The starting design is an antibody Fv set against a Dabb family protein from Vibrionaceae. Its structures, and every verdict on binding, come from computation, with no experiment behind them.

Target: MIKRILMLKFKYQADAKAVNDILLQMKSLSSKIDGITSVDSGVVQSPEGMNKGFTHIVQLIFTDKDAHQRYLPHPEHDAVKKLCMPIIEDMLIFDYEV

Starting design: VH: EVQLQESGPSLVKPSQTLSLTCSVTGDSITSNERNWIRKFPGNKLEYMGYIMQFDFSLYNPSLESRISITRDTSKNQYYLQLNSVTTEDTATYFCARMGDRETEGYWGQGTTLTVSS VL: QAVVTQESALTTSPGETVTLTCRSSTGAVANRYAVNWVQEKPDHLFTGLIGGRTKRQPGVPARFSGSLIGDKAALTITGAQTEDEAIYFCALSHNYLYVFGGGTKLTVL

Computed backbone of the complex, before any changes:
Amino acid sequence: MIKRILMLKFKYQADAKAVNDILLQMKSLSSKIDGITSVDSGVVQSPEGMNKGFTHIVQLIFTDKDAHQRYLPHPEHDAVKKLCMPIIEDMLIFDYEV
Amino acid sequence: EVQLQESGPSLVKPSQTLSLTCSVTGDSITSNERNWIRKFPGNKLEYMGYIMQFDFSLYNPSLESRISITRDTSKNQYYLQLNSVTTEDTATYFCARMGDRETEGYWGQGTTLTVSS
Amino acid sequence: QAVVTQESALTTSPGETVTLTCRSSTGAVANRYAVNWVQEKPDHLFTGLIGGRTKRQPGVPARFSGSLIGDKAALTITGAQTEDEAIYFCALSHNYLYVFGGGTKLTVL
Repeated sequence: MIKRILMLKFKYQADAKAVNDILLQMKSLSSKIDGITSVDSGVVQSPEGMNKGFTHIVQLIFTDKDAHQRYLPHPEHDAVKKLCMPIIEDMLIFDYEV
Repeated sequence: EVQLQESGPSLVKPSQTLSLTCSVTGDSITSNERNWIRKFPGNKLEYMGYIMQFDFSLYNPSLESRISITRDTSKNQYYLQLNSVTTEDTATYFCARMGDRETEGYWGQGTTLTVSS
Repeated sequence: QAVVTQESALTTSPGETVTLTCRSSTGAVANRYAVNWVQEKPDHLFTGLIGGRTKRQPGVPARFSGSLIGDKAALTITGAQTEDEAIYFCALSHNYLYVFGGGTKLTVL
């Protein structure tokens, strides 16, 4: 099983509606791409303030390495990236096996 | 210490493609928006566009048909291409990272490029 | 695309407070505008002063501050110094791309 963790820092200009629309677009990938088991998101709750301006997390879970590899170049993934990237200032992407 | 350094030719002929390199040290270009900005004779600045994660780029609409910003993260470099140049593209070109609430801004020294027959 | 307007030139004296302004042709500079202020000194030496509208960049003297005044972005220099003589550019972004103003030449006499 492969997990992808996205940590997101949104542009100052992005309002709450724009951010929520992005999160909904990312969640929709589970219905559009085979091999995605789940997509979950969360808002930062770090009381120590070590989040470095990243405020949101998105977690994708893939059934296996082959599913993860098919996801990377997938047209539906590319379409969501084109919609989401304009409001994103920075992101950290971390993939690992469980 | 973060340093940005522009490099490329100083003279290009009309109708050719302008190509510039930004070499970055002390910072990884795998994150943040990486910008190109130019300064015309007469002191007018123009924001040209940026590149970021997933090689996502966004361009000034006035340049969109001619501009390409790309990167090579293994070399920690990003690039500007501007097609079909005219003498109006004569400027000093800067690579930069724009400052924000969480991110420090840095500017290169600039490189002057003349478009002339 | 928006036109961003700055004073072409301002003159001040050492110790005085001076305010530079930055206006957008598309309306008031609202809370959602990203605002950058940069200083240019001779030989194309650009230094970022203010990012994210009010955030002073590391190493920038405390006399520099960014704010909104009315419908404009503002850079205030409280107690101007002779080394503050420079050209100051603002850049505004509402729709995710910056637009630079024409720059203000500040003279400190």

HC and LC mark the binder's heavy and light chains, each numbered sequentially; residues with neither label are the target's. CDR-H2 lies against helical Lys81, Met85 and Pro86 and reaches strand residues Asp90 and Met91. HC Glu33 forms a salt bridge with Lys11, HC Asp100 sits near the like-charged Glu89, and the light chain holds the loop from Lys11 to Asp15. Each step edits the best design so far, called the parent.

## Step 1: HC 50

What does HC Tyr50→Phe do in CDR-H2?

Result: Predicted affinity is lower. The tyrosine hydrogen-bonds to Lys11, whereas phenylalanine, lacking the hydroxyl, makes no lasting contact. HC Gln53 also loses hold of Met91, so the cost may extend beyond one bond. The parent stays.

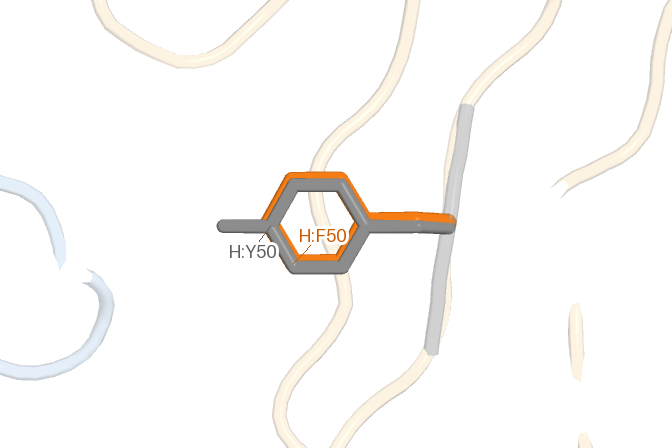
HC Tyr50→Phe, with no target residue near enough to draw; close-ups show old side chains gray, new ones orange and target residues blue. Throughout, dashed lines are the polar contacts of just the one model drawn; only those that persist from model to model count as bonds in the text.

## Step 2: HC 56 and LC 94

How does HC Phe56→Asp + LC His94→Gln fare?

Result: Computed binding goes down sharply, and no reliable pose emerges. In the parent, HC Phe56 rests on Met85 and Pro86, while LC His94 only grazes Gln13. A charge probably suits that nonpolar patch poorly, though either edit could be responsible. Both are dropped.

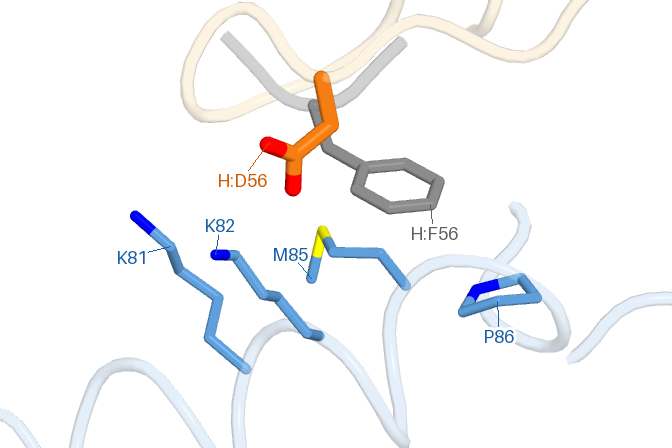
HC Phe56→Asp beside Lys81, Lys82, Met85 and Pro86.

## Step 3: HC 52

What follows from HC Met52→Phe in CDR-H2?

Result: The edit is predicted to boost binding. Both side chains lie against Met85 and Ile88, but a rigid ring may fill this hydrophobic spot better. HC Phe54 gains a backbone hydrogen bond to Lys81, while the bonds from HC Tyr50 to Lys11 and LC Ser93 to Gln13 disappear. This design becomes the parent.

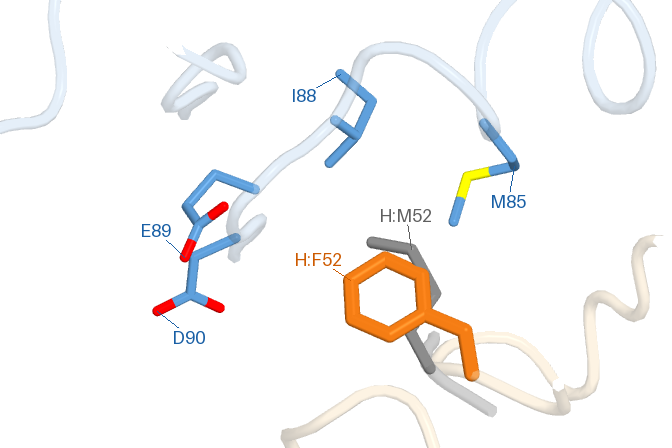
HC Met52→Phe with Met85, Ile88, Glu89 and Asp90.

## Step 4: HC 33

How does CDR-H1 respond to HC Glu33→Tyr?

Result: Predicted binding is greatly reduced. The salt bridge with Lys11 gives way to packing on that lysine and a hydrogen bond to the Ile88 backbone. The long ring may fit awkwardly here, although the contacts alone do not explain so large a drop. The edit is discarded.

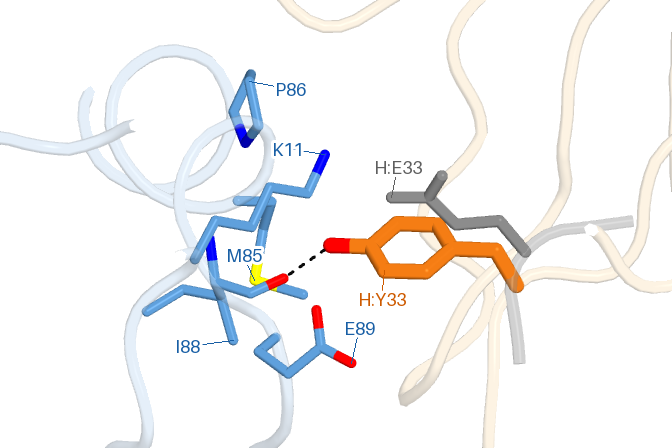
HC Glu33→Tyr among Lys11, Met85, Pro86, Ile88 and Glu89.

## Step 5: HC 53 and HC 54

What happens with HC Gln53→Trp + HC Phe54→Leu?

Result: Predicted affinity is lower. Tryptophan spreads over Met85, Ile88, Asp90 and Met91, but gives up glutamine's hydrogen bonds to Asp90 and the Met91 backbone. Leucine touches only Lys81, where phenylalanine also reached Met85, Met91 and Ile93. A new salt bridge from HC Arg101 to Glu89 apparently cannot compensate. The parent stands.

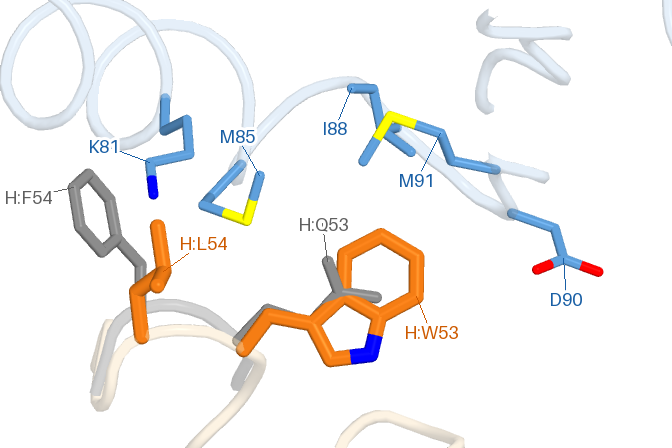
HC Gln53→Trp + HC Phe54→Leu with Lys81, Met85, Ile88, Asp90 and Met91.

## Step 6: HC 50

What is the effect of HC Tyr50→Arg?

Result: Computed binding falls steeply, leaving no trustworthy pose. In this parent the tyrosine merely brushes Lys11, Met85 and Pro86, so lost contacts explain little. A positive charge near Lys11 may be the trouble. Tyrosine is retained.

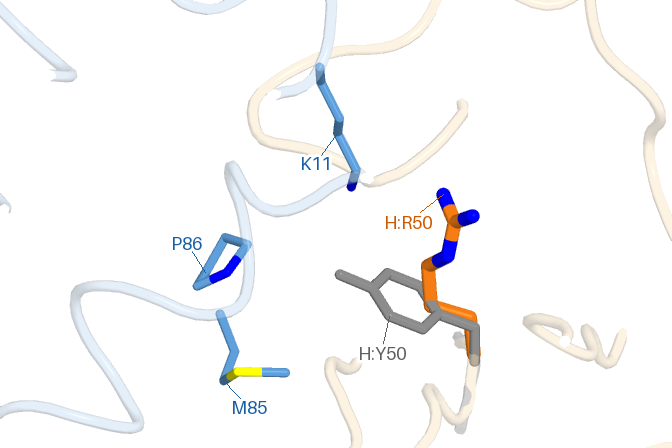
HC Tyr50→Arg overlaid on the parent's pose, near Lys11, Met85 and Pro86.

## Step 7: HC 33 and HC 100

What comes of HC Glu33→Thr + HC Asp100→Asn?

Result: Predicted binding is improved. Threonine gives up the Lys11 salt bridge and hardly reaches the target. In CDR-H3, neutral asparagine removes the like-charge pairing with Glu89, packs against Lys11 and Glu89, and hydrogen-bonds to Gln13 and the Tyr12 backbone. HC Tyr50 regains its bond to Lys11. Relief of repulsion is a plausible cause, but the edits are not tested apart. Both carry forward.

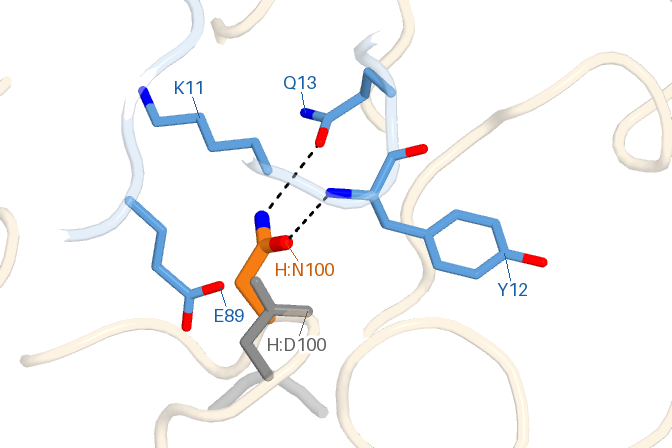
HC Asp100→Asn with Lys11, Tyr12, Gln13 and Glu89.

## Step 8: HC 33 and HC 54

Where does HC Thr33→His + HC Phe54→Asp lead?

Result: Computed binding goes up. Histidine reaches what threonine only skims, packing against Lys11 and Glu89 and hydrogen-bonding to the lysine. Aspartate trades phenylalanine's broad hydrophobic contact for a salt bridge with Lys81. In addition, HC Asn100 now bonds to Glu89, and HC Glu102 pairs with Lys9. Better polar matching may explain the gain, which belongs to the two edits jointly. This is the new parent.

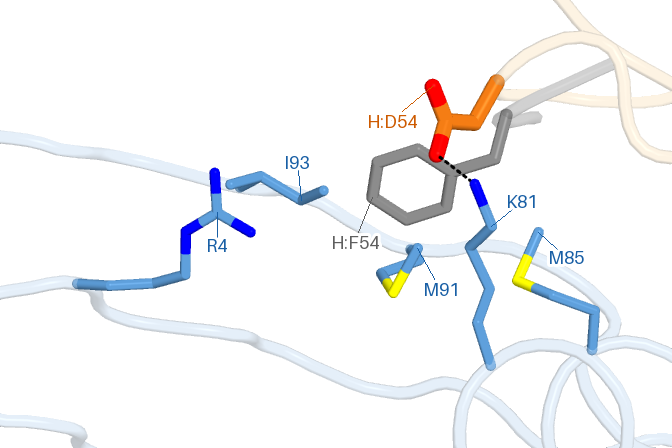
HC Phe54→Asp with Arg4, Lys81, Met85, Met91 and Ile93.

## Step 9: HC 52 and HC 54

How does CDR-H2 take HC Phe52→Pro + HC Asp54→Tyr?

Result: Predicted affinity is far lower, with no dependable pose. The pair removes both the ring lying on Met85, Ile88 and Glu89 and the charge paired with Lys81. Proline may also distort the binder's loop. Neither edit is kept.

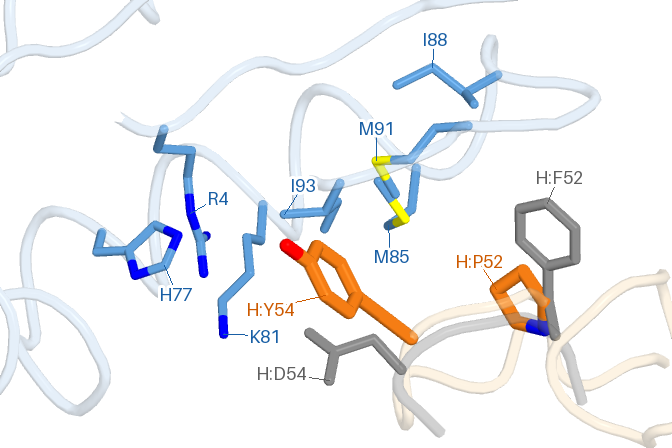
HC Phe52→Pro + HC Asp54→Tyr near Lys81, Met85, Ile88 and Met91.

## Step 10: LC 33

What does LC Tyr33→Phe do in CDR-L1?

Result: Predicted binding is essentially unchanged. Either ring makes only glancing contact with Tyr12, so the hydroxyl seems to contribute little. The parent stays.

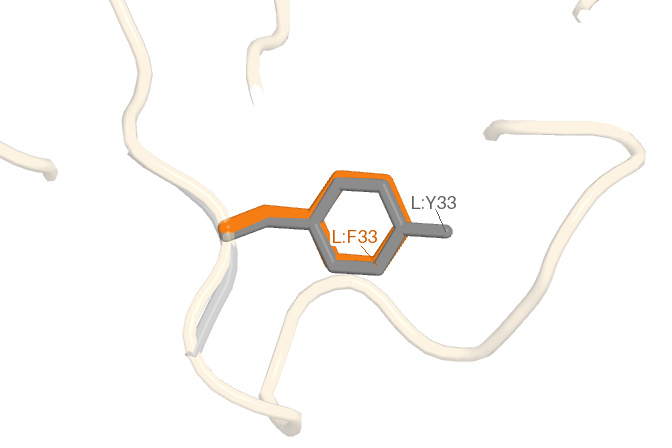
LC Tyr33→Phe, with no target residue close enough to show.

## Step 11: LC 53 and LC 96

What about LC Arg53→Tyr + LC Tyr96→Phe?

Result: The pair is predicted to diminish binding. In CDR-L2, the new tyrosine still packs on Tyr12 but lacks arginine's hydrogen bond to it. In CDR-L3, phenylalanine preserves the contacts with Lys11, Gln13, Pro86 and Ile87. The missing bond is the likelier cause, though it is not isolated. Both edits are set aside.

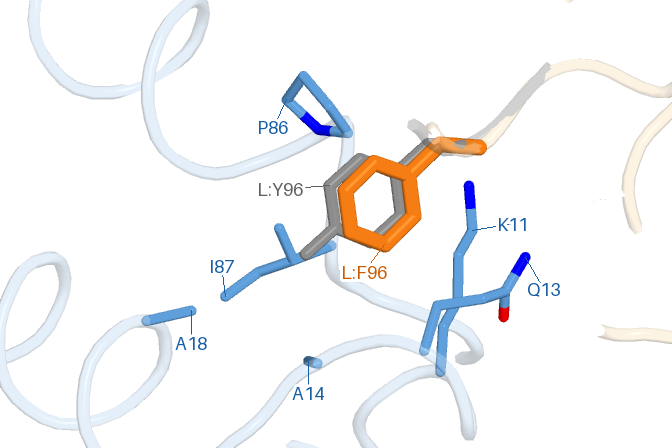
LC Tyr96→Phe with Lys11, Gln13, Pro86 and Ile87.

## Step 12: LC 33

How does LC Tyr33→Val compare?

Result: Computed binding holds about level. The smaller valine skims Tyr12 just as the ring does. LC Ser93 swaps its hydrogen bond to Gln13 for packing, and LC Tyr96 loses touch with Lys11, at no evident cost. The edit is not adopted.

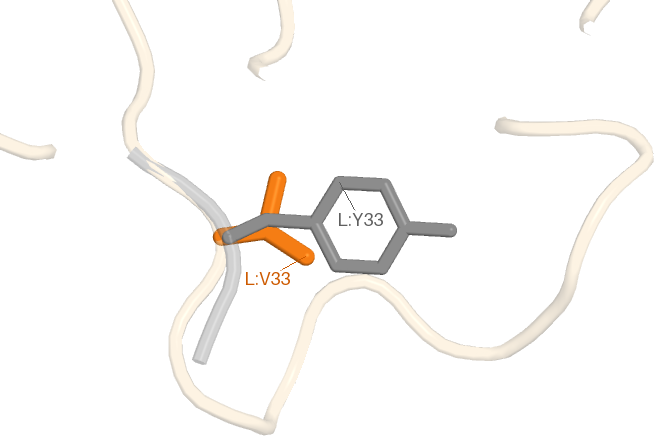
LC Tyr33→Val, with no target residue within drawing range.

## Step 13: LC 32 and LC 53

What follows from LC Arg32→Trp + LC Arg53→Trp?

Result: Predicted binding is severely reduced, and no credible pose is found. In the parent, LC Arg32 lies along Tyr12, Gln13 and Asp15 and bonds to the backbone of Tyr12 and Ala14, while LC Arg53 bonds to Tyr12. Bulky indoles, with one donor each, probably cannot reproduce this network. Both arginines remain.

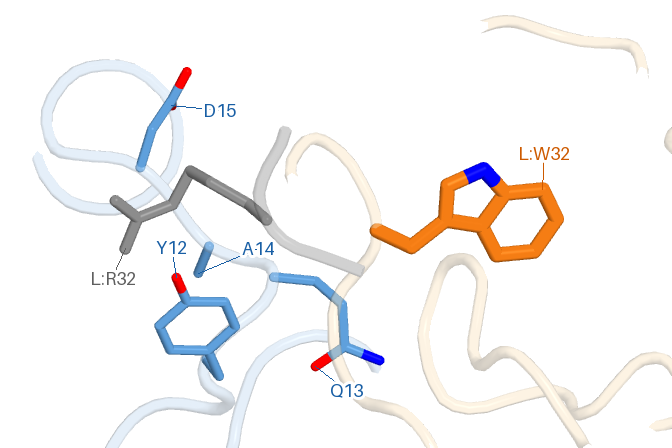
LC Arg32→Trp overlaid on the parent's pose, beside Tyr12, Gln13, Ala14 and Asp15.

## Step 14: HC 100 and LC 53

What is the effect of HC Asn100→His + LC Arg53→Ile?

Result: Predicted affinity is much lower. Both new side chains pack on Tyr12, but the hydrogen bonds from HC 100 to Glu89 and LC 53 to Tyr12 vanish, as does that from LC Arg32 to the Ala14 backbone. Packing seems a poor substitute for polar contacts here. The parent stands.

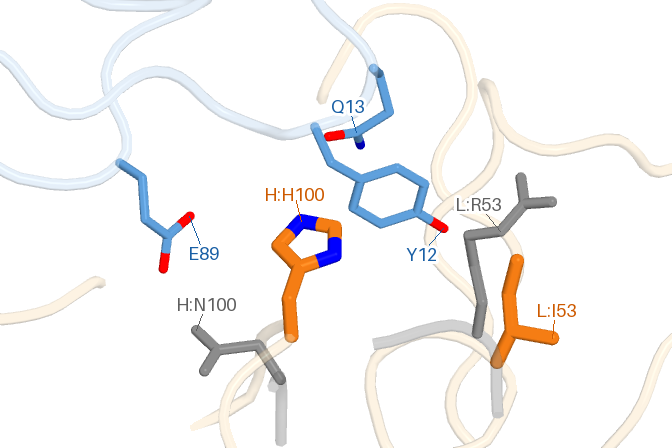
HC Asn100→His + LC Arg53→Ile with Tyr12, Gln13 and Glu89.

## Step 15: LC 33

What happens with LC Tyr33→Arg?

Result: Computed binding barely moves. Arginine, like tyrosine, scarcely meets Tyr12, and LC Ser93 again shifts from bonding with Gln13 to packing. This position appears too peripheral for even a charge to matter. Tyrosine stays.

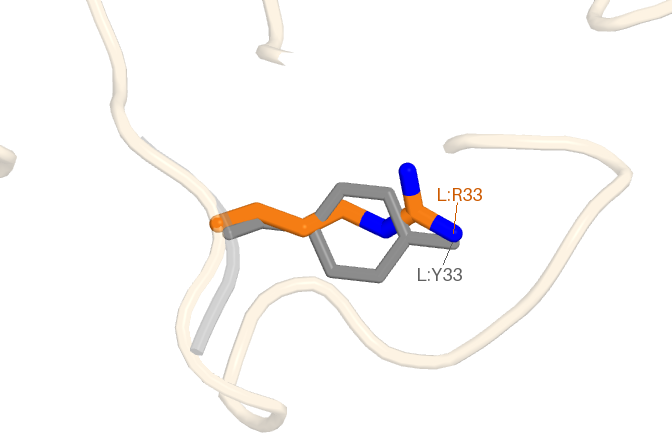
LC Tyr33→Arg, with no target residue near enough to appear.

## Step 16: HC 50 and LC 33

How does HC Tyr50→Lys + LC Tyr33→Ile fare?

Result: Computed binding goes down heavily, with no convincing pose. The edits replace a hydrogen-bond partner of Lys11 and a ring that only grazes Tyr12. Since LC 33 tolerates varied side chains and arginine at HC 50 behaves similarly, suspicion falls on the new positive charge near Lys11. Both edits are dropped.

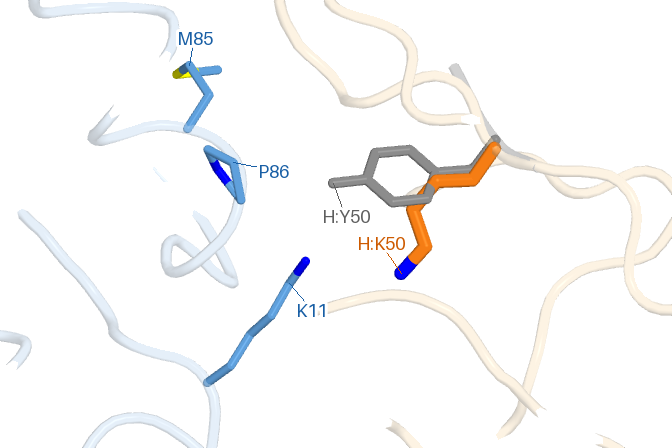
HC Tyr50→Lys overlaid on the parent's pose, near Lys11, Met85 and Pro86.

## What the predictions favor

The best design comes from step 8, with a confidently modelled interface and far higher predicted affinity than the start. It carries HC Glu33→His + HC Met52→Phe + HC Phe54→Asp + HC Asp100→Asn.

Final design: VH: EVQLQESGPSLVKPSQTLSLTCSVTGDSITSNHRNWIRKFPGNKLEYMGYIFQDDFSLYNPSLESRISITRDTSKNQYYLQLNSVTTEDTATYFCARMGNRETEGYWGQGTTLTVSS VL: QAVVTQESALTTSPGETVTLTCRSSTGAVANRYAVNWVQEKPDHLFTGLIGGRTKRQPGVPARFSGSLIGDKAALTITGAQTEDEAIYFCALSHNYLYVFGGGTKLTVL

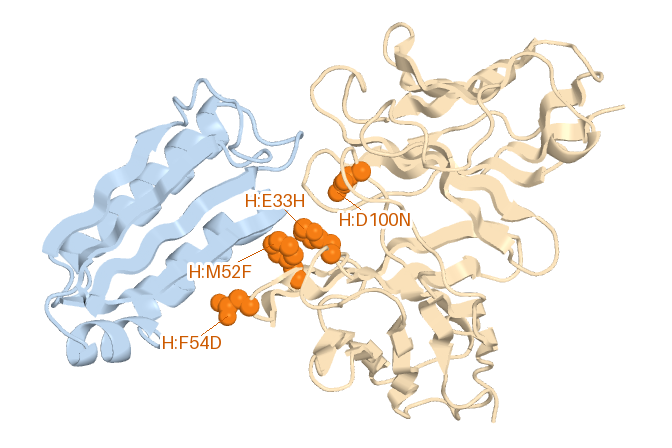
The final complex, with the target pale blue, the binder pale orange and side chains that differ from the start as orange spheres.

The predictions favor aromatic rings at HC 52 and HC 56 over the hydrophobic patch of Met85, Pro86 and Ile88. Around it, they favor matched polar partners: HC His33 and HC Tyr50 for Lys11, neutral HC Asn100 for Glu89, HC Gln53 for the Met91 backbone, and acidic HC Asp54 and HC Glu102 for Lys81 and Lys9. The loop from Lys11 to Asp15 is best served by hydrogen-bonding arginines at LC 32 and LC 53, with a ring at LC 96 bridging to Pro86 and Ile87. LC 33 is permissive.

The same predictions argue against positive charge or hydroxyl loss at HC 50, and against tyrosine at HC 33. With less certainty, because the evidence comes from paired edits, they disfavor an acid at HC 56 or HC 100, proline at HC 52, and trading the hydrogen bonds of HC 53, HC 100, LC 32 or LC 53 for packing alone.